Interviewer: What is the target?

Designer: A Dabb family protein from Actinomycetospora, possibly a single domain of it. The site spans strands, helical segments and nearby loops.

Interviewer: The target sequence is: MSVTHVVTFTWVEGTTPETVENIRARLQGWIDRGEGLDGLTAWHGGSDLGLAAGNAAFGVSATCVDRAAYVRYRDHPEHRAIISEHIAPHIATRSAVQFEHAS

Our starting binder is this nanobody: QVQLQESGGGLVQAGGSLRLSCAASGSISSNDRMGWYRQAPGKQRELVAHSIDEIFTNYADSVKGRFTISRDNAKNTVYLQMNSLKPEDTAVYYCNALVLLRGNKVEQYWGQGTQVTVSS

Folding the sequences together gives this model.
Amino acid sequence: MSVTHVVTFTWVEGTTPETVENIRARLQGWIDRGEGLDGLTAWHGGSDLGLAAGNAAFGVSATCVDRAAYVRYRDHPEHRAIISEHIAPHIATRSAVQFEHAS
Amino acid sequence: QVQLQESGGGLVQAGGSLRLSCAASGSISSNDRMGWYRQAPGKQRELVAHSIDEIFTNYADSVKGRFTISRDNAKNTVYLQMNSLKPEDTAVYYCNALVLLRGNKVEQYWGQGTQVTVSS
Repeated sequence: MSVTHVVTFTWVEGTTPETVENIRARLQGWIDRGEGLDGLTAWHGGSDLGLAAGNAAFGVSATCVDRAAYVRYRDHPEHRAIISEHIAPHIATRSAVQFEHAS
Repeated sequence: QVQLQESGGGLVQAGGSLRLSCAASGSISSNDRMGWYRQAPGKQRELVAHSIDEIFTNYADSVKGRFTISRDNAKNTVYLQMNSLKPEDTAVYYCNALVLLRGNKVEQYWGQGTQVTVSS
């Protein structure tokens, strides 16, 4: 069973579009290098498009071949560094889910 | 409405330790940010640390390596373990929470503060 992780963020007031783009680009760069991410099969991240009222500000979707691959993704040192250095200072709230599905 | 109640402040010798607690009541979840700010006499209130979900944690440079924020989501309580205290850590420490409301609006809440005094 594949595992998909979805997370959304809302930013603190005063967070600039440039800061958010830097976060997106750092995450994408980490994913593109791909070291230690065996079993990650899809990744997408970006700012909300504003297509409905009440949406969160930013989202990430990551699909893995199994739970072990998700745990490697979650605990990856570069992922944790990006969170601590670049995301945590600007985040107001976070909401996430992981669910199983057929490939 | 969210109410925040700090405890654990006091007088301590330089090099000593204290543990602050902040209990939150009302409509707050593990997805909402909680943290600590401090204000010394004649100074602006400044960040000490904040955390979401124990994973997303941020510290002021002046306290890294000495202070640790932690959170007990079952009790809606955030803690600040303060080690290797210095006289310059003397301040009123305030609990803070950022709570997501409908419409993607974030509301900020503050506690009354607890005094920490570090003597040399």

How is each variant judged?

Designer: Against the parent, the best design so far. All structures and outcomes here are computed predictions, not measurements.

Interviewer: We begin in the binder's CDR2 with phenylalanine 56 to tyrosine and threonine 57 to isoleucine. Phe56 nestles among target Phe9, Ile83, Ile87, Ile91 and Arg94, while Thr57 grazes target Ser84 and Ala88. How would you describe the impact on binding?

Designer: Positive, the predictions suggest, and both substitutions carry forward. Tyr56 keeps that largely hydrophobic pocket and adds a hydrogen bond to target Arg94. Ile57 remains peripheral, and binder Arg33 loses a backbone bond to target Ala92. The new hydroxyl may explain the gain, though it isn't tested alone.

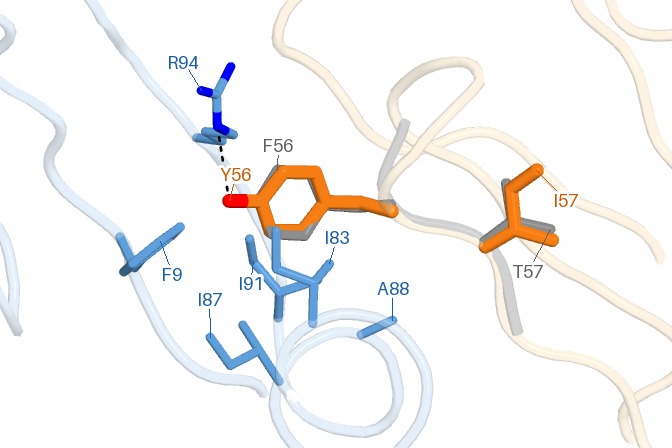
Phenylalanine 56 to tyrosine and threonine 57 to isoleucine, old side chains gray and new orange, with target residues including Phe9 and Arg94 in blue. Only one of the repeated predictions is pictured each time, with dashes for its possible hydrogen bonds; only those that persist from model to model count as bonds in the text.

Interviewer: Next come arginine 33 to phenylalanine, aspartate 53 to threonine and tyrosine 56 to phenylalanine. Arg33 hydrogen-bonds to target Ile91's backbone, Asp53 brushes target Arg94, and Tyr56 fills the pocket. Does this favour or disfavour binding?

Designer: It strongly disfavours predicted binding. No reliable pose emerges. Losing the hydrogen-bonding side chains may contribute.

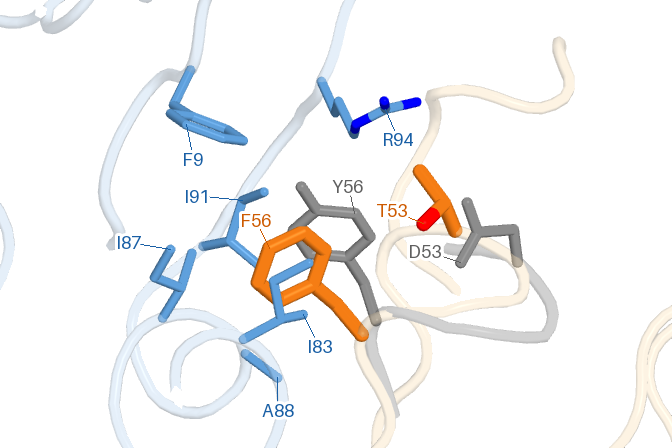
Tyrosine 56 to phenylalanine and aspartate 53 to threonine, overlaid on the parent's pose near target Ile91 and Arg94.

Interviewer: Take aspartate 53 to glycine, tyrosine 56 to leucine and, in CDR3, leucine 98 to phenylalanine. The first two sit by target Arg94, and Leu98 rests on target Ala92. Would this disrupt binding?

Designer: Yes, modelled binding is badly disrupted, and the nanobody's placement becomes uncertain. Leucine may fill the pocket poorly, and glycine could loosen the loop.

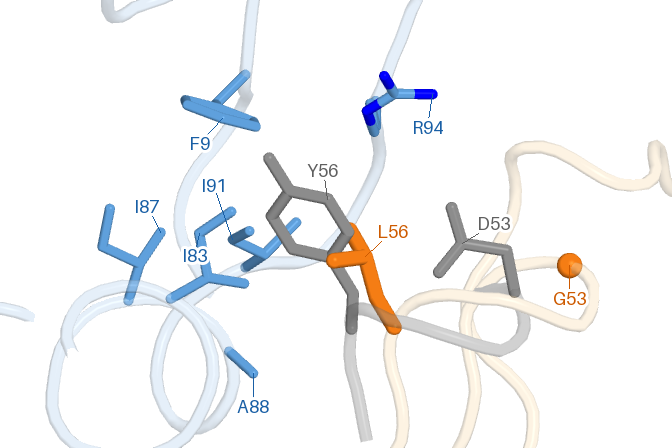
Tyrosine 56 to leucine and aspartate 53 to glycine, with target Phe9, Ile91 and Arg94.

Interviewer: What is the impact of tyrosine 56 to phenylalanine in the pocket, with leucine 98 to glutamine and leucine 100 to histidine? The leucines cover target Ala92 and Thr93.

Designer: Very negative, by prediction, with no dependable structure to inspect. Polar replacements may suit that strand less well, and the pocket hydroxyl goes too.

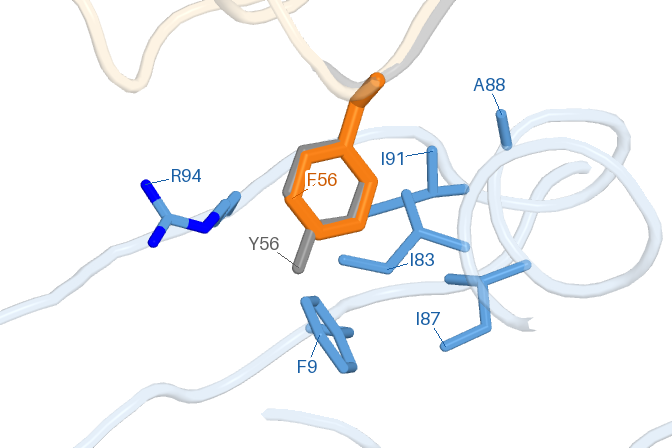
Tyrosine 56 to phenylalanine, with target Phe9, Ile83 and Arg94.

Interviewer: Consider asparagine 31 to serine, tyrosine 56 to isoleucine and leucine 98 to tryptophan. Asn31 pairs backbones with target Arg94, Tyr56 occupies the pocket, and Leu98 meets target Ala92. Is binding favoured?

Designer: It is predicted to be heavily disfavoured. Ser31 keeps the backbone bond and Trp98 additionally reaches target Val12 and Glu13, but Ile56 touches only target Ala88 and Arg94. The added contacts probably cannot offset leaving the pocket's hydrophobic walls.

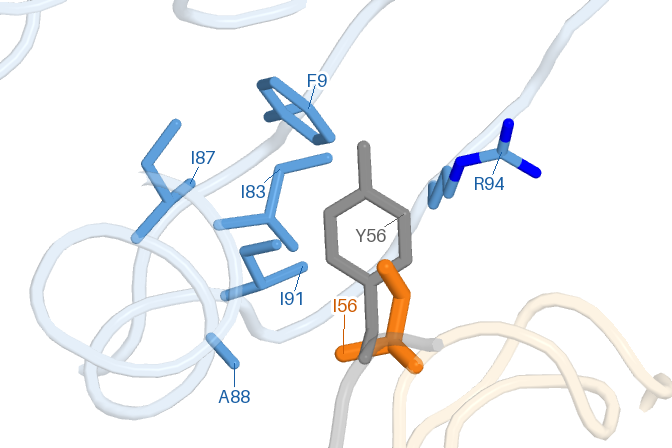
Tyrosine 56 to isoleucine, with target Phe9, Ala88 and Arg94.

Interviewer: Would isoleucine 55 to methionine, asparagine 58 to alanine and arginine 102 to proline disrupt binding? Ile55 lies against target Arg80 and Ile83, Asn58 against target Ala88 and Pro89, and Arg102 has no lasting contact.

Designer: No, they enhance predicted binding, and this becomes the parent. Met55 spans target Arg74 and Arg80, and Ala58 retains asparagine's partners. Binder His50 gains a hydrogen bond to target Ala88's backbone, while binder Asn31 loses its backbone pairing. Methionine's flexible reach and alanine's fit against a nonpolar patch are both plausible contributors.

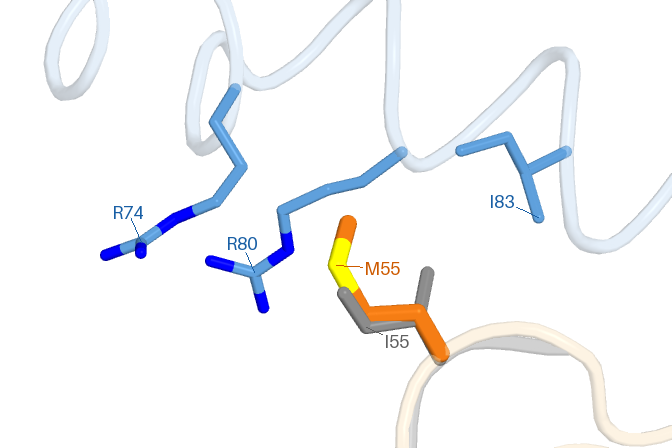
Isoleucine 55 to methionine, with target Arg74, Arg80 and Ile83.

Interviewer: How would you describe the impact of tyrosine 56 to valine, glycine 103 to glutamine and valine 106 to histidine? Tyr56 is in the pocket, Gly103 skims target Gly54, and Val106 leans on target Thr93.

Designer: Sharply negative, most likely. The predicted arrangement is unreliable. Valine may be too short for the pocket, though the larger CDR3 residues could also interfere.

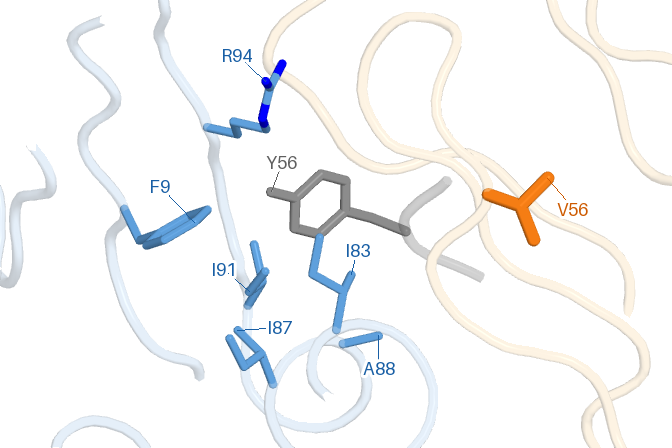
Tyrosine 56 to valine, with target Phe9, Ile87 and Arg94.

Interviewer: Now glutamate 54 to aspartate, glutamate 107 to alanine and glutamine 108 to glutamate. None of these binder residues consistently touches the target. Do the substitutions favour binding?

Designer: They favour computed binding, and all join the parent. The replacements make no stable contact either, so contacts don't explain the gain.

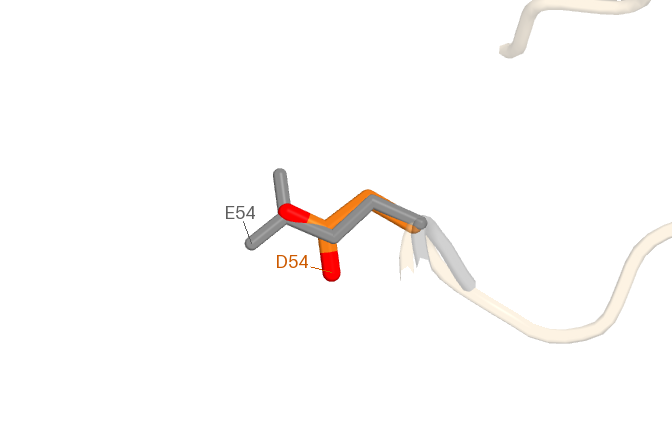
Glutamate 54 to aspartate, with no target residue near enough to draw.

Interviewer: Would histidine 50 to leucine and tyrosine 56 to serine disrupt binding? His50 bonds to target Ala88's backbone, and Tyr56 to target Arg94 from within the pocket.

Designer: Yes, severe disruption is expected, and no trustworthy pose remains. Leucine's side chain cannot hydrogen-bond and serine lacks the ring, so either could be responsible.

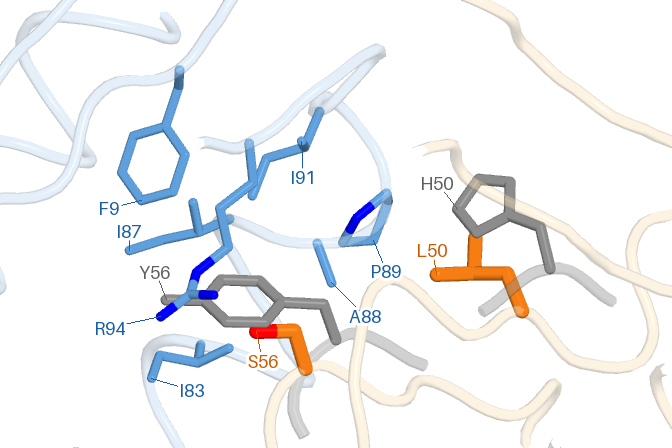
Tyrosine 56 to serine and histidine 50 to leucine, with target Ala88, Pro89 and Arg94.

Interviewer: What about isoleucine 57 to lysine, alanine 58 to tyrosine and valine 99 to asparagine? Ile57 grazes target Ser84 and Ala88, Ala58 sits on target Ala88 and Pro89, and Val99 has no regular target partner. What is the impact?

Designer: Strongly negative, in the predictions. The replacements keep much the same contacts, but binder Met55 leaves target Arg80, binder Val106 shifts from target Thr93 to Ala92, and binder Asn31 regains its backbone pairing. Bulk at 58 may nudge the nanobody aside, although that isn't isolated.

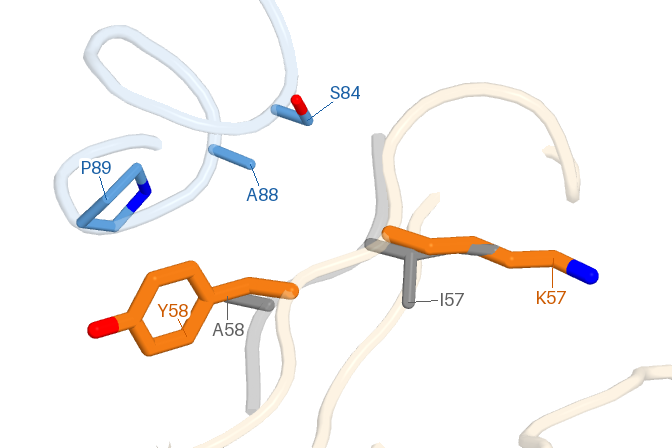
Alanine 58 to tyrosine and isoleucine 57 to lysine, with target Ser84, Ala88 and Pro89.

Interviewer: In this parent, Asp53 forms a salt bridge with target Arg94, which binder Tyr56 also contacts. Do aspartate 53 to arginine and tyrosine 56 to isoleucine favour or disfavour binding?

Designer: They greatly disfavour modelled binding, leaving the docking unresolved. A positive charge probably repels target Arg94, and the aromatic ring is gone as well.

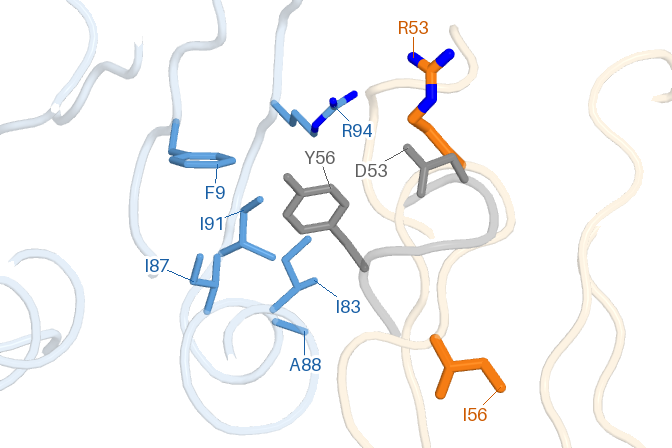
Tyrosine 56 to isoleucine and aspartate 53 to arginine, overlaid on the parent's pose near target Ile91 and Arg94.

Interviewer: Take histidine 50 to tryptophan, isoleucine 52 to tyrosine and alanine 58 to isoleucine. His50 and Ala58 meet the target loop around Ala88, while Ile52 covers target Ile91, Thr93 and Arg94. Would binding be disrupted?

Designer: Yes, predicted binding falls steeply. Trp50 touches target Ala88 without the hydrogen bond, Tyr52 misses target Thr93, and Ile58 keeps alanine's partners. Binder Arg33 and Tyr56 lose their hydrogen bonds, though binder Asp54 gains a salt bridge to target Arg80. The combined bulk probably distorts the fit.

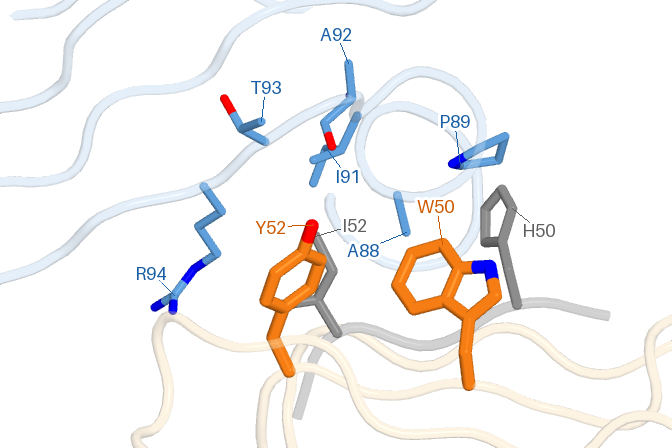
Isoleucine 52 to tyrosine and histidine 50 to tryptophan, with target Ala88, Ile91, Thr93 and Arg94.

Interviewer: How would you describe asparagine 31 to proline with tyrosine 56 to phenylalanine? Asn31 now only brushes target Arg94, while Tyr56 hydrogen-bonds to it.

Designer: Negative for predicted binding. Phe56 preserves the pocket packing without that bond, and Pro31 makes no lasting contact. Binder Asp32 meets target Thr93, and binder His50 loses its bond. The hydroxyl seems useful, but proline may share the blame.

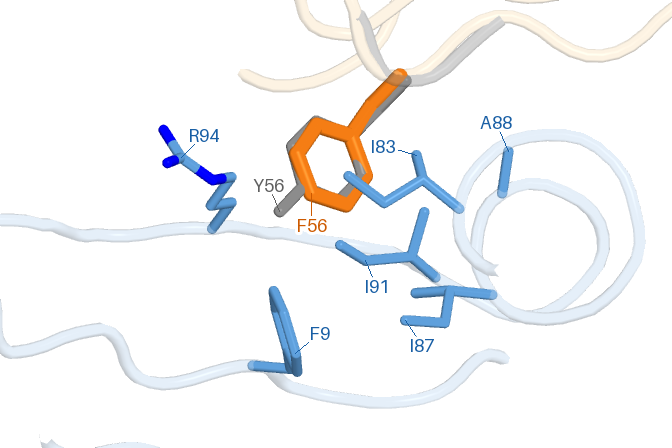
Tyrosine 56 to phenylalanine, with target Ile83, Ile91 and Arg94.

Interviewer: Next are histidine 50 to valine, tyrosine 56 to isoleucine and isoleucine 57 to threonine. His50 bonds to target Ala88, Tyr56 holds the pocket, and Ile57 skims target Ser84 and Ala88. Is binding favoured?

Designer: It is expected to be strongly disfavoured. Val50 hardly reaches target Ala88, Thr57 stays marginal, and Ile56 contacts target Ile83, Ala88 and Arg94 but misses Phe9, Ile87 and Ile91. A branched aliphatic side chain again seems a poor stand-in for the ring.

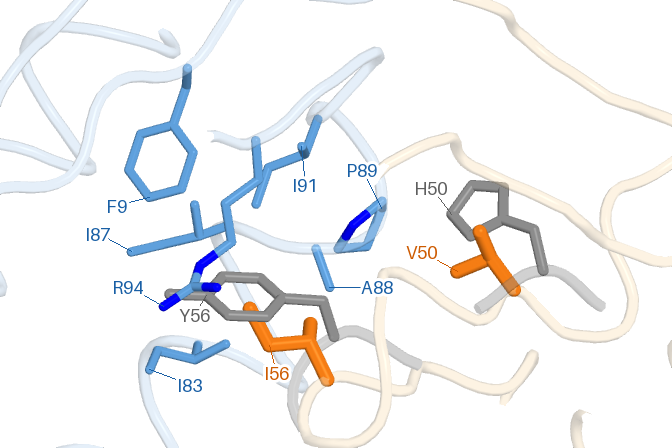
Tyrosine 56 to isoleucine and histidine 50 to valine, with target Ile83, Ala88 and Arg94.

Interviewer: Would leucine 98 to tyrosine, valine 99 to proline and glycine 103 to histidine disrupt binding? Leu98 rests on target Ala92, Val99 lacks a steady partner, and Gly103 grazes target Gly54.

Designer: Yes, computed binding suffers greatly. Tyr98 only brushes target Ala92 and Thr93, and binder Arg33 settles against that alanine. Contacts at 99 and 103 are unchanged. These modest shifts don't explain such a drop, though proline might strain CDR3.

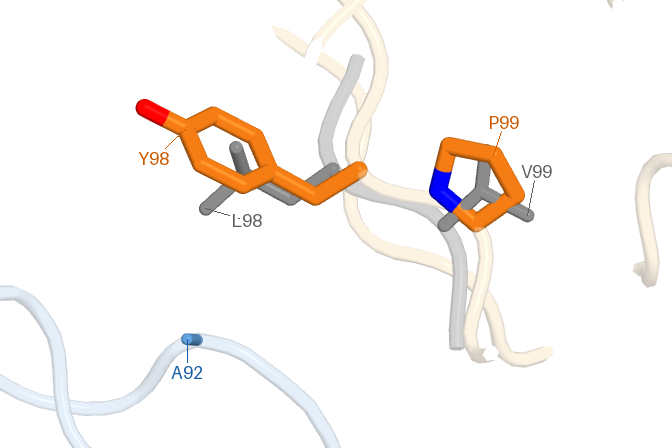
Leucine 98 to tyrosine and valine 99 to proline, with target Ala92.

Interviewer: Consider methionine 55 to isoleucine, tyrosine 56 to phenylalanine and isoleucine 57 to threonine. Met55 touches target Arg74 and Arg80, Tyr56 the pocket, and Ile57 lightly meets target Ser84 and Ala88. What is the impact?

Designer: Negative, the modelling suggests. Ile55 contacts only target Ile83, Phe56 packs without the hydrogen bond, and Thr57 remains peripheral. Binder Asp53 also loses its salt bridge, so reduced engagement of the target's arginines is a plausible cause.

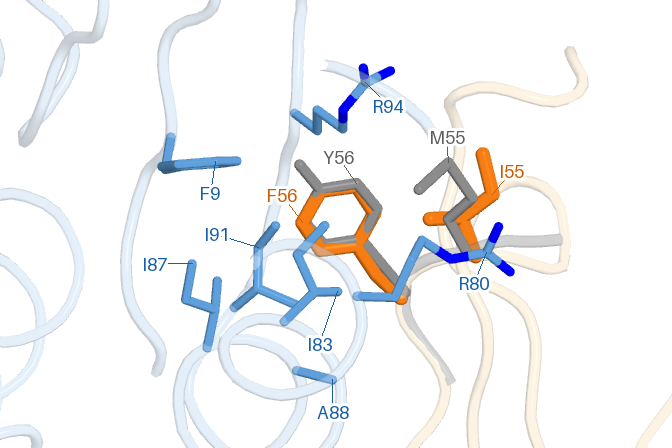
Tyrosine 56 to phenylalanine and methionine 55 to isoleucine, with target Arg80, Ile83 and Arg94.

Interviewer: Which design comes out best overall?

Designer: The one carrying Asp54, Met55, Tyr56, Ile57, Ala58, Pro102, Ala107 and Glu108. It is predicted to bind far better than the start, with a confidently modelled interface.

Its sequence is: QVQLQESGGGLVQAGGSLRLSCAASGSISSNDRMGWYRQAPGKQRELVAHSIDDMYIAYADSVKGRFTISRDNAKNTVYLQMNSLKPEDTAVYYCNALVLLPGNKVAEYWGQGTQVTVSS

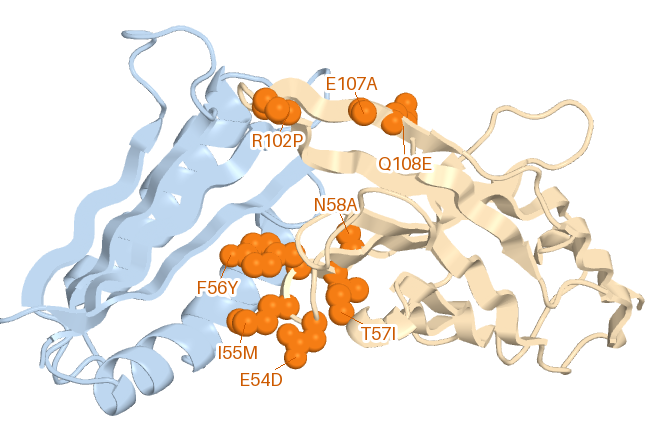
The whole final complex, target pale blue and binder pale orange, with side chains that differ from the start as orange spheres.

Interviewer: So what does this target want from a binder?

Designer: The predictions favour an interface centred on CDR2, with tyrosine at 56 filling the pocket of target Phe9, Ile83, Ile87 and Ile91 and hydrogen-bonding to target Arg94. Binder Asp53 offers that arginine a negative charge, while binder Ile52 packs alongside. They also favour a flexible methionine at 55, a small residue at 58, and hydrogen bonds from binder Arg33 and His50 to the target backbone. In CDR3, aliphatic Leu98, Leu100 and Val106 cover target Ala92 and Thr93, and polar Asn104 meets the target loop at Gly54.

Predicted binding is poorer in variants that remove the ring at 56, put a positive charge at 53, crowd 50, 52 and 58, or make 98 aromatic or polar. Because the substitutions always come in groups, each of these preferences remains an inference.